User: The target is a histidine kinase from Chloroflexota, possibly a single domain of it.

Target sequence: MTEVQEASVLVVEDNMDNMFVVVELLHHEVGVYFVDSTVTGYELFKMLDNKPNLTPHLILLDIQIPGEDGYTVLKRIRQHPRLTTTRVVAITANVMPQDVERATQAGFDGFIGKPINFERFPEQIKRILQGEAIWEAQ

Starting minibinder: MKEYREELERLAENGGDPAEQRRLFDYYYARRRRAKSREERREALRIAIEIVFLGAEIRAAREAAAQ

In silico complex, binder last:
Amino acid sequence: MTEVQEASVLVVEDNMDNMFVVVELLHHEVGVYFVDSTVTGYELFKMLDNKPNLTPHLILLDIQIPGEDGYTVLKRIRQHPRLTTTRVVAITANVMPQDVERATQAGFDGFIGKPINFERFPEQIKRILQGEAIWEAQ
Amino acid sequence: MKEYREELERLAENGGDPAEQRRLFDYYYARRRRAKSREERREALRIAIEIVFLGAEIRAAREAAAQ
């Protein structure tokens, strides 16, 4: 059994097309078996409350969800007692150097730009699960 | 699967018609299950995903132009 197949990844994304793509790539190109998905940071915390054994290794957080500050969500994630070792990677279409710098200073473990690149995304996730920080606009 | 380029061009010409997008997606996504190799399965999935992104992009562009 590979490390990837034991990994638990949680995806926070409100756009159903993006959600579909990310989940399909995680399952079929990366090989992650345990994928959970939700549409907002608010729903993320409800999901954690409803699933007391859910302890994701990685959260992919879309920081451009309307009506929700992704940096505030990150701060709440860092304060959650079950998520102390969870890596949190930002997904965003805003990929200017200042956006990357802000994400780094806020304490994200990595940064992946949208649109999700079919060829690069699986490799990016595998590197993240191995402990590497990914700071790639694409 | 080179024939898919012509189908994507047709999707663009019809303005990203959701019914046409769904039909094209279903065709390539189903081929993923019938693929005889990992490479064929991966290519079919790549094409299905490309159809999703292209349709959304075309509709977004048409909505912007209509305003």
């Amino acid at each position: 059994m590979t490390e990837v197949q034991e990994a638990s990844v949680l995806v926070v994304e409100d756009n159903m097309d993006n959600m579909f793509v990310v989940v399909e790539l995680l399952h079929h190109e990366v090989g992650v078996y345990f994928v959970d998905s939700t549409v907002t940071g608010y729903e993320l915390f409800k999901m954690l409350d409803n699933k007391p054994n859910l302890t994701p290794h990685l959260i992919l957080l879309d920081i451009q969800i309307p009506g929700e500050d992704g940096y505030t969500v990150l701060k709440r994630i860092r304060q959650h007692p079950r998520l102390t070792t969870t890596r949190v990677v930002a997904i965003t279409a805003n990929v200017m150097p200042q956006d990357v710098e802000r994400a780094t200073q806020a304490g994200f473990d990595g940064f992946i730009g949208k649109p999700i690149n079919f060829e690069r995304f699986p490799e990016q996730i595998k590197r993240i699960l191995q402990g590497e920080a990914i700071w790639e606009a694409q | 699967m080179k024939e898919y380029r012509e189908e994507l061009e047709r999707l663009a010409e019809n303005g990203g018609d959701p019914a046409e997008q769904r039909r094209l997606f279903d065709y390539y996504y189903a081929r993923r299950r019938r693929a005889k190799s990992r490479e064929e399965r991966r290519e079919a999935l790549r094409i299905a995903i490309e159809i999703v992104f292209l349709g959304a992009e075309i509709r977004a562009a048409r909505e912007a132009a209509a305003q």

Expert: Every structure, gain, loss and tie described here is a computational estimate, not a measurement.

User: Quick check on R32Y: gain, loss, or wash?

Expert: A predicted wash. The binder has no reliable placement on the target with either arginine or tyrosine at this helix 2 position, so the starting design remains the incumbent.

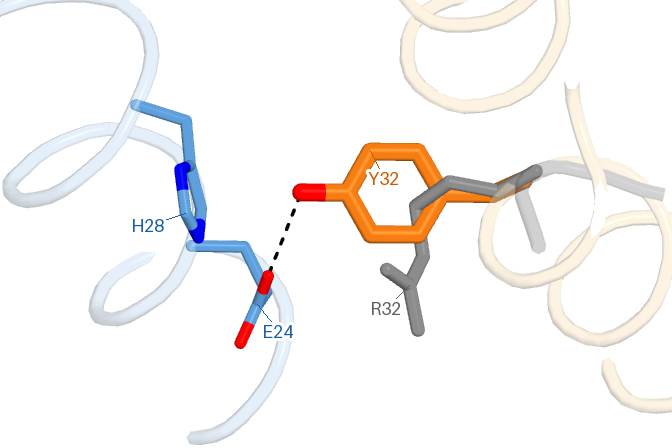
R32Y near target Glu24 and His28, with the old binder overlaid on the new pose (old side chain gray, new orange, target residues blue). The close-ups each come from a single predicted structure, whose polar contacts are dashed; the text goes by what most predictions agree on, which may be fewer bonds.

User: Should P18L bind worse than the incumbent?

Expert: Yes, it is predicted to, and it is dropped. Leucine replaces proline in helix 2, but neither version docks convincingly, so contacts cannot explain the loss.

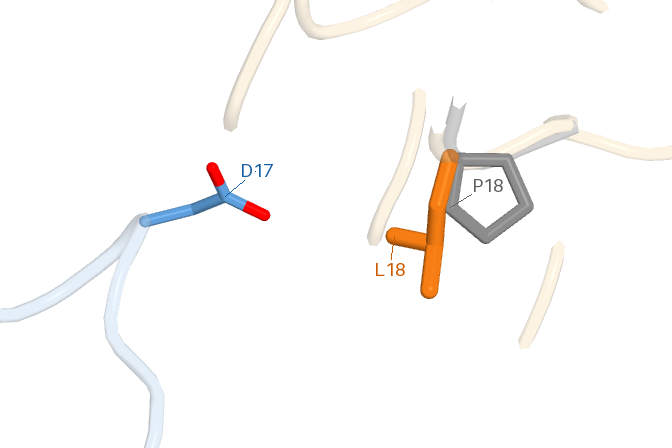
P18L near target Asp17, with the old binder overlaid on the new pose.

User: What happens to affinity with R42S/V52I?

Expert: Predicted affinity falls, and the incumbent stays. Helix 3 loses a positive charge and gains a little bulk, but there is still no dependable interface to interpret.

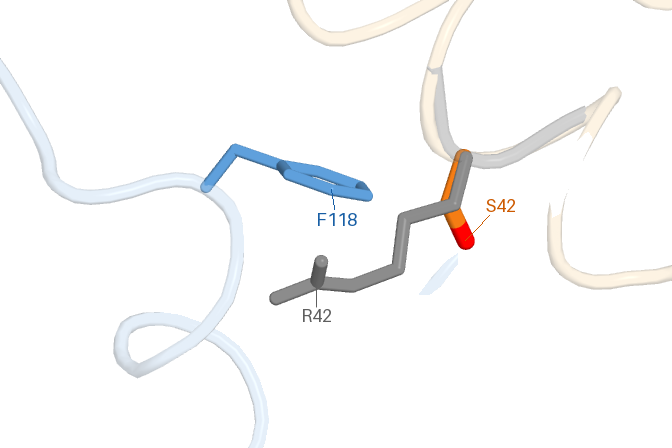
R42S near target Phe118, with the old binder overlaid on the new pose.

User: Does Y29L hold onto the target as well as before?

Expert: Yes, and far better in the prediction, making it the incumbent. The binder now takes a defined position, with Leu29 of helix 2 against target Phe20. A compact, nonpolar leucine probably fits that ring better than the larger, hydroxyl-bearing tyrosine.

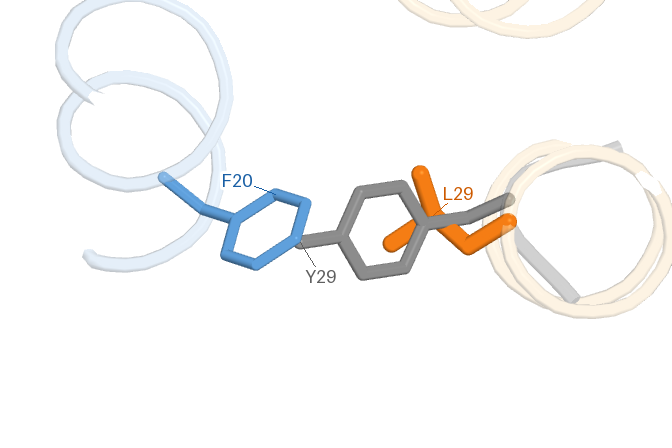
Y29L beside target Phe20, with the old binder overlaid on the new pose.

User: Categorise F25Y/R32H: affinity-enhancing, reducing, or neutral.

Expert: Strongly affinity-reducing, as modelled, so it is discarded. In the incumbent's helix 2, Phe25 rests on target Asp17 and Val21, and Arg32 forms a salt bridge with target Glu24. The candidate no longer docks reliably. Histidine, shorter and mostly uncharged, is unlikely to keep that bridge, though the tyrosine may also contribute.

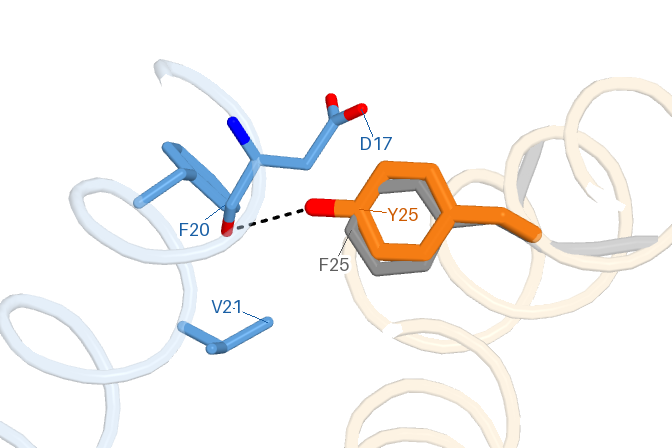
F25Y with target Asp17, Phe20 and Val21.

User: P18L/V52L: good or bad for binding?

Expert: Good: expected affinity rises, and both mutations carry forward. On helix 3, Val52 reaches only target Asp17, whereas Leu52 also meets Asn18 and Val21, although binder Ile49 loses target Phe118. Binder Leu18, like the proline, makes no lasting contact. The longer reach at 52 is the likelier cause, but the pair does not isolate it.

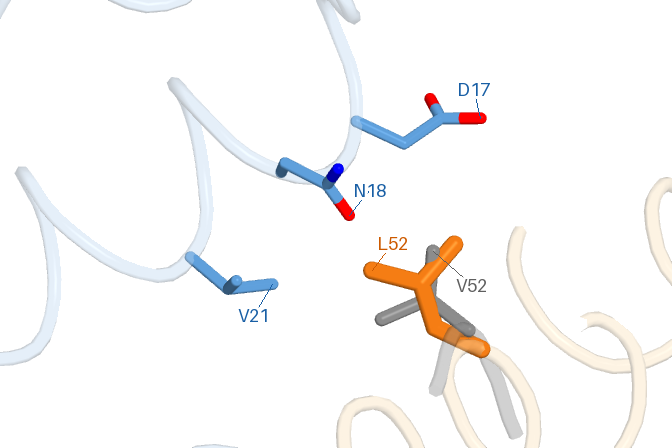
V52L with target Asp17, Asn18 and Val21.

User: L45R/L52S: gain, loss, or wash?

Expert: A large predicted loss, so the incumbent stands. Its Leu45, on helix 3, lies against target Glu24, Leu25 and Phe118, while its Leu52 covers target Asp17, Asn18 and Val21. With both replaced, the binder finds no settled position. Putting a charge into a largely hydrophobic patch and shrinking the other leucine to a polar stub could each be responsible.

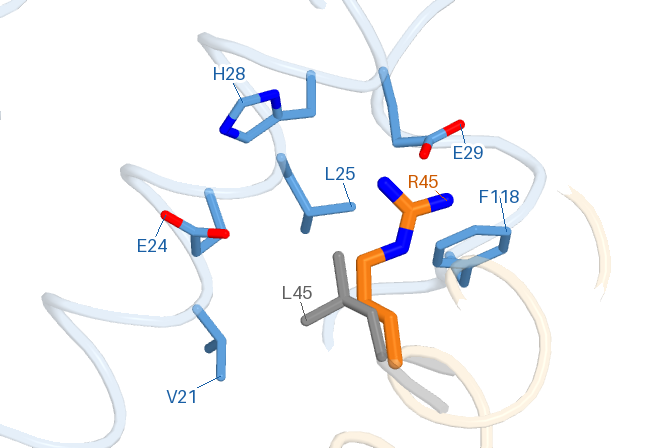
L45R overlaid on the earlier pose, with target Val21, Glu24, Leu25, His28, Glu29 and Phe118.

User: Should F25Y/R38K bind worse than the incumbent?

Expert: Yes, weaker binding is predicted, and it is set aside. Binder Tyr25 keeps the phenylalanine's contacts with target Asp17 and Val21, while Lys38 in helix 3 loses the arginine's glancing touch on target Glu29. The added hydroxyl may be costly to bury, but these small contact changes do not settle the cause.

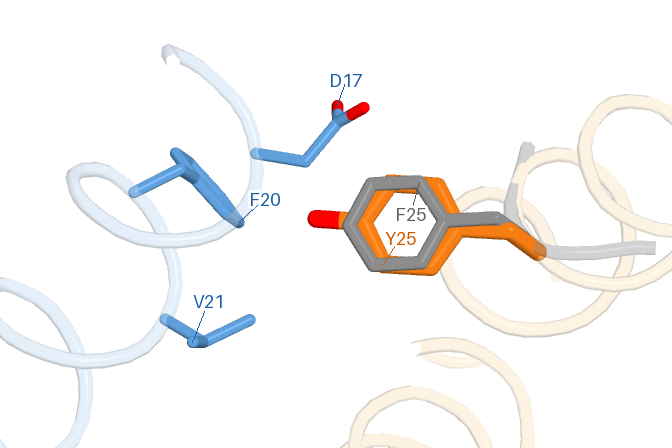
F25Y beside target Asp17, Phe20 and Val21.

User: What does F25M/F53S do to affinity?

Expert: Computed affinity holds steady, and the incumbent is unchanged. Binder Met25 keeps target Asp17 but loses Val21. On helix 3, Phe53 spans target loop residues Lys114, Pro115 and Ile116, whereas Ser53 meets only Pro115. Meanwhile, binder Arg32, Leu45 and Ile49 gain packing against target Glu24, Val21 and Phe118 respectively, and binder Leu52 leaves target Asn18. The gains and losses may cancel.

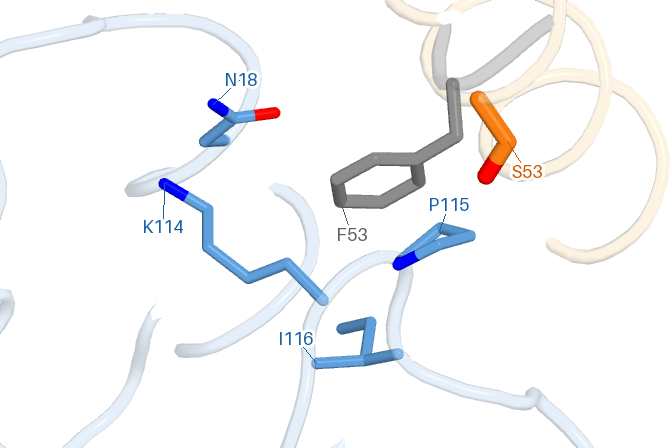
F53S with target Asn18, Lys114, Pro115 and Ile116.

User: Does F25H/E57Q hold on as well as the incumbent?

Expert: No, its predicted hold is much weaker, and it is dropped. Binder His25 trades target Asp17 and Val21 for Phe20, and Gln57 in helix 3 loses a faint contact with target Pro115.

The salt bridge from binder Arg22 to target Asp17 breaks, and binder Leu45 moves from target Glu24 and Leu25 to Phe20. Binder Arg32 and Ile49 pick up target His28 and Phe118. This suggests a shifted interface, perhaps because polar histidine poorly replaces phenylalanine, though either mutation could contribute.

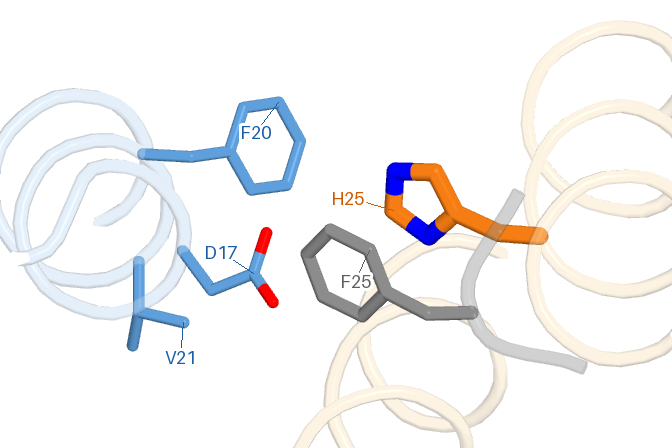
F25H with target Asp17, Phe20 and Val21.

User: Is F53A affinity-enhancing, reducing, or neutral?

Expert: Affinity-enhancing in the prediction, and it becomes the incumbent. Binder Ala53 keeps target Pro115 while giving up Lys114 and Ile116. Binder Leu45 gains target Val21 and binder Ile49 regains target Phe118, while binder Leu52 leaves target Asn18. The serine candidate shows these shifts too, suggesting that a small residue facing the loop lets helix 3 settle onto the hydrophobic surface.

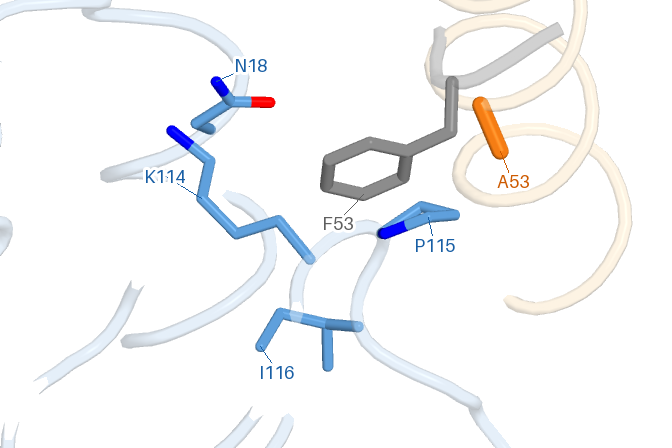
F53A with target Asn18, Lys114, Pro115 and Ile116.

User: L29F: good idea or bad idea for binding?

Expert: Bad: modelled binding drops, so leucine stays. Binder Phe29 reaches beyond target Phe20 to Val21 and Glu24, and binder Arg32 also presses against Glu24. However, binder Asp26 now sits close to target Asp17. Repulsion between those acids, or crowding by the ring, may outweigh the extra contact. Both aromatics seen here fare worse than leucine.

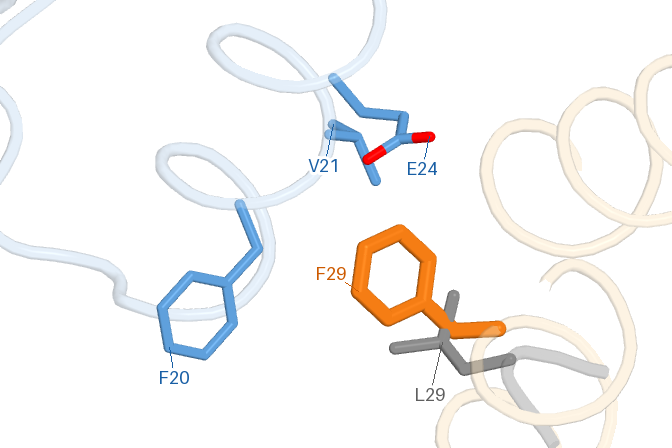
L29F with target Phe20, Val21 and Glu24.

User: Quick check on R22Y: gain, loss, or wash?

Expert: A predicted loss, and arginine is retained. Arg22 on helix 2 forms a salt bridge with target Asp17, which tyrosine merely grazes. With no other mutation involved, the missing charge pair is the likely reason.

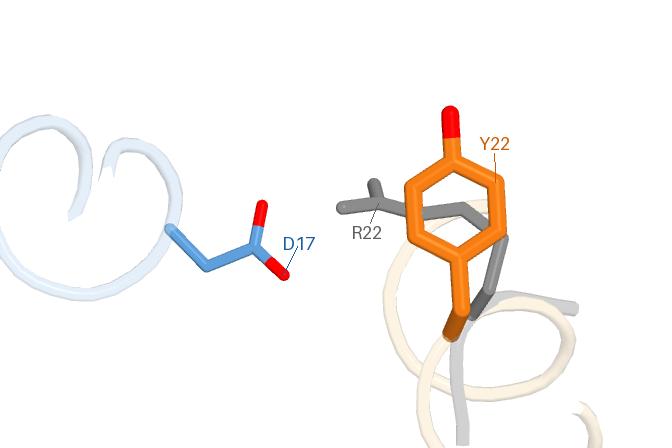
R22Y beside target Asp17.

User: Should A44Y/I58G bind worse than the incumbent?

Expert: No, it is expected to bind better, and it takes over as incumbent. Neither helix 3 position keeps in contact with the target before or after, so the contacts leave this gain unexplained, and neither mutation can be credited alone.

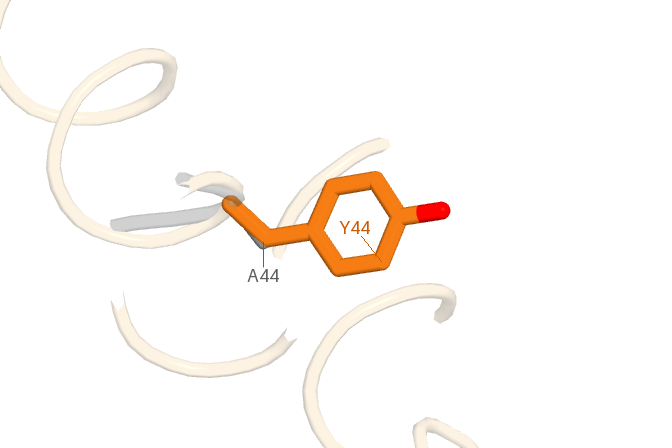
A44Y, with no target residue near enough to draw.

User: What happens to affinity when R42E/R46K is introduced?

Expert: Predicted affinity falls sharply, and the candidate is discarded. In the incumbent's helix 3, Arg42 lies against target Glu29 and Phe118 and forms a salt bridge with that glutamate, while Arg46 also leans on Phe118. The candidate has no trustworthy placement. Reversing the charge at 42 plausibly turns attraction into repulsion, though the lysine's share is unknown.

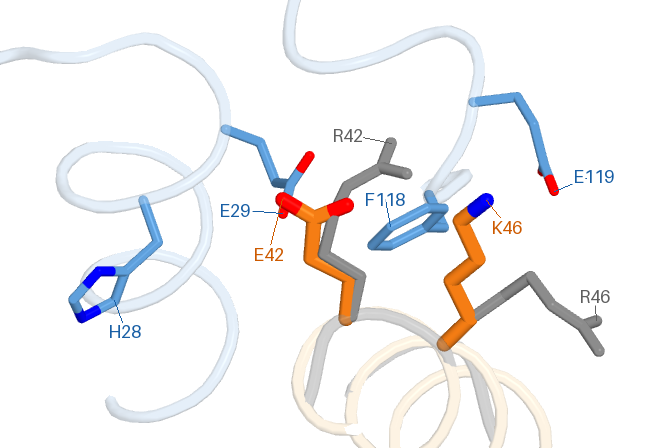
R42E/R46K overlaid on the earlier pose, with target His28, Glu29, Phe118 and Glu119.

User: Does A48L/E57Y hold onto the target as well as before?

Expert: Yes, about as well by prediction, so the incumbent stays. On helix 3, Leu48 brushes target Phe20 and Val21, which alanine does not engage, and position 57 has no stable contact either way. Binder Arg32 adds packing against target Glu24. These additions seem too marginal to matter.

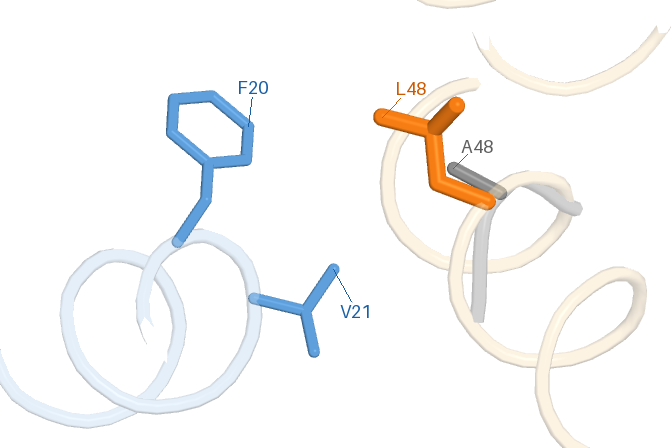
A48L with target Phe20 and Val21.

User: Categorise R42Y/L52N: enhancing, reducing, or neutral.

Expert: Strongly reducing for computed affinity, so neither mutation is kept. The binder ceases to dock in a defined way. Tyrosine cannot reproduce the salt bridge from binder Arg42 to target Glu29, and asparagine puts a polar amide where binder Leu52 covers target Asp17 and Val21. Either could account for the loss.

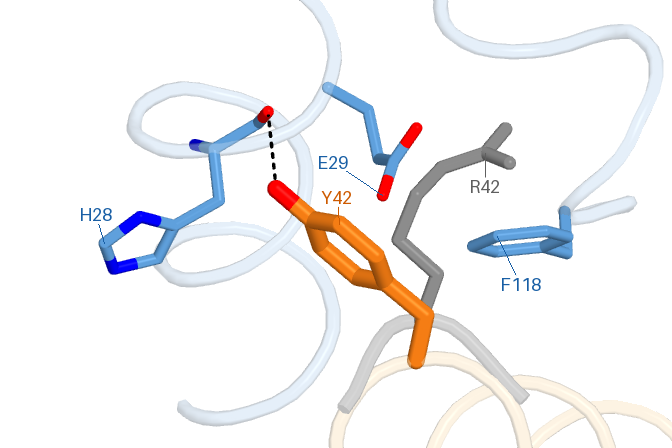
R42Y with target His28, Glu29 and Phe118.

User: A53L: good or bad for binding?

Expert: Bad: predicted binding drops steeply, and alanine stays. Binder Leu53 still meets target Pro115, but binder Arg22 loses its bridge to target Asp17, and binder Phe25 slides from target Asp17 and Val21 to Phe20. A new hydrogen bond from binder Gln21 to target Asp17 and a bridge from binder Arg42 to target Glu119 do not compensate.

Branched leucine may lever the binder out of position. The flat phenylalanine seen earlier leaves those helix 2 contacts intact, so shape probably matters alongside size.

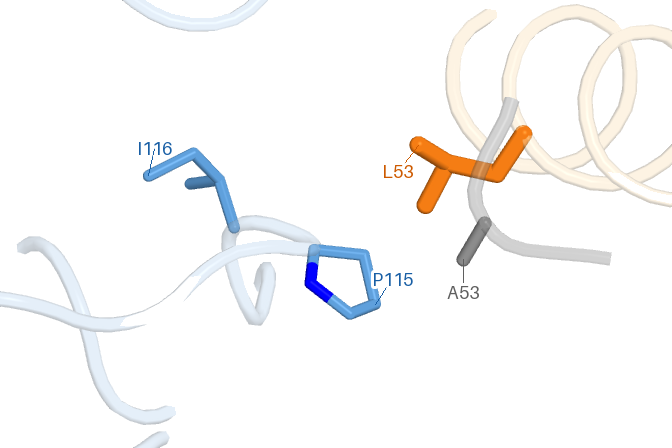
A53L with target Pro115 and Ile116.

User: E9R/E57Y: gain, loss, or wash?

Expert: A wash in the prediction, leaving the incumbent in place. Neither position 9 in helix 1 nor position 57 in helix 3 engages the target, before or after. Binder Arg38 gains a hydrogen bond to the backbone of target His28, with no evident benefit.

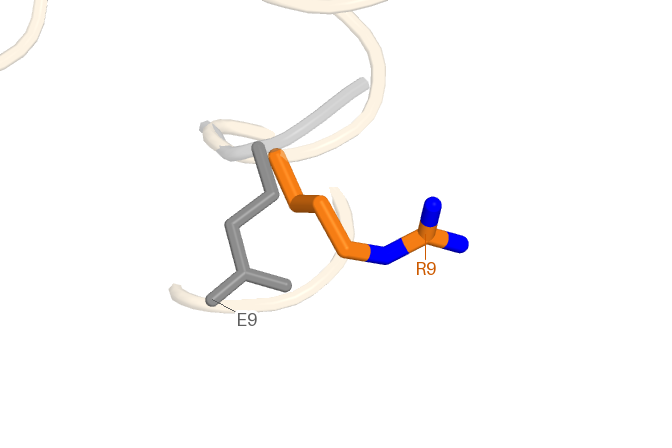
E9R, with no target residue near enough to draw.

User: Which design is best overall?

Expert: The incumbent carrying P18L/Y29L/A44Y/V52L/F53A/I58G. It is predicted to bind far better than the starting design, with a confidently modelled interface.

Its sequence: MKEYREELERLAENGGDLAEQRRLFDYYLARRRRAKSREERREYLRIAIEILALGAEGRAAREAAAQ

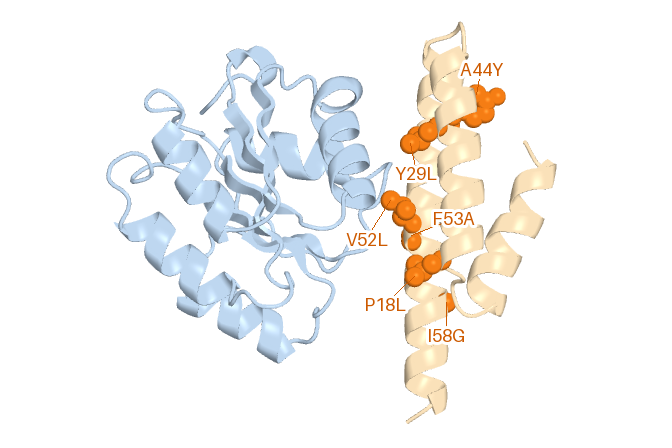
The whole final complex, with the target pale blue, the binder pale orange and side chains that differ from the start as orange spheres.

User: What does this target want from a binder?

Expert: The predictions favor a hydrophobic centre bordered by positive charges. On binder helix 2, Phe25 covers target Asp17 and Val21, and Leu29 meets target Phe20. On helix 3, Leu45 and Ile49 share target Val21, Leu25 and Phe118, Leu52 reaches target Asp17 and Val21, and little Ala53 fits against target Pro115. Around them, binder Arg22, Arg32 and Arg42 pair with target Asp17, Glu24 and Glu29 respectively, while binder Arg42 and Arg46 rest on target Phe118.

Single mutations argue against aromatics at binder position 29, bulk at 53 and trading away the charge at 22. Paired mutations suggest, less firmly, avoiding polar replacements at 25, 45 and 52 and keeping the arginines at 32 and 42. Extra contacts alone do not ensure a predicted gain: the favored side chains are those that let both helices sit against the target with their salt bridges intact.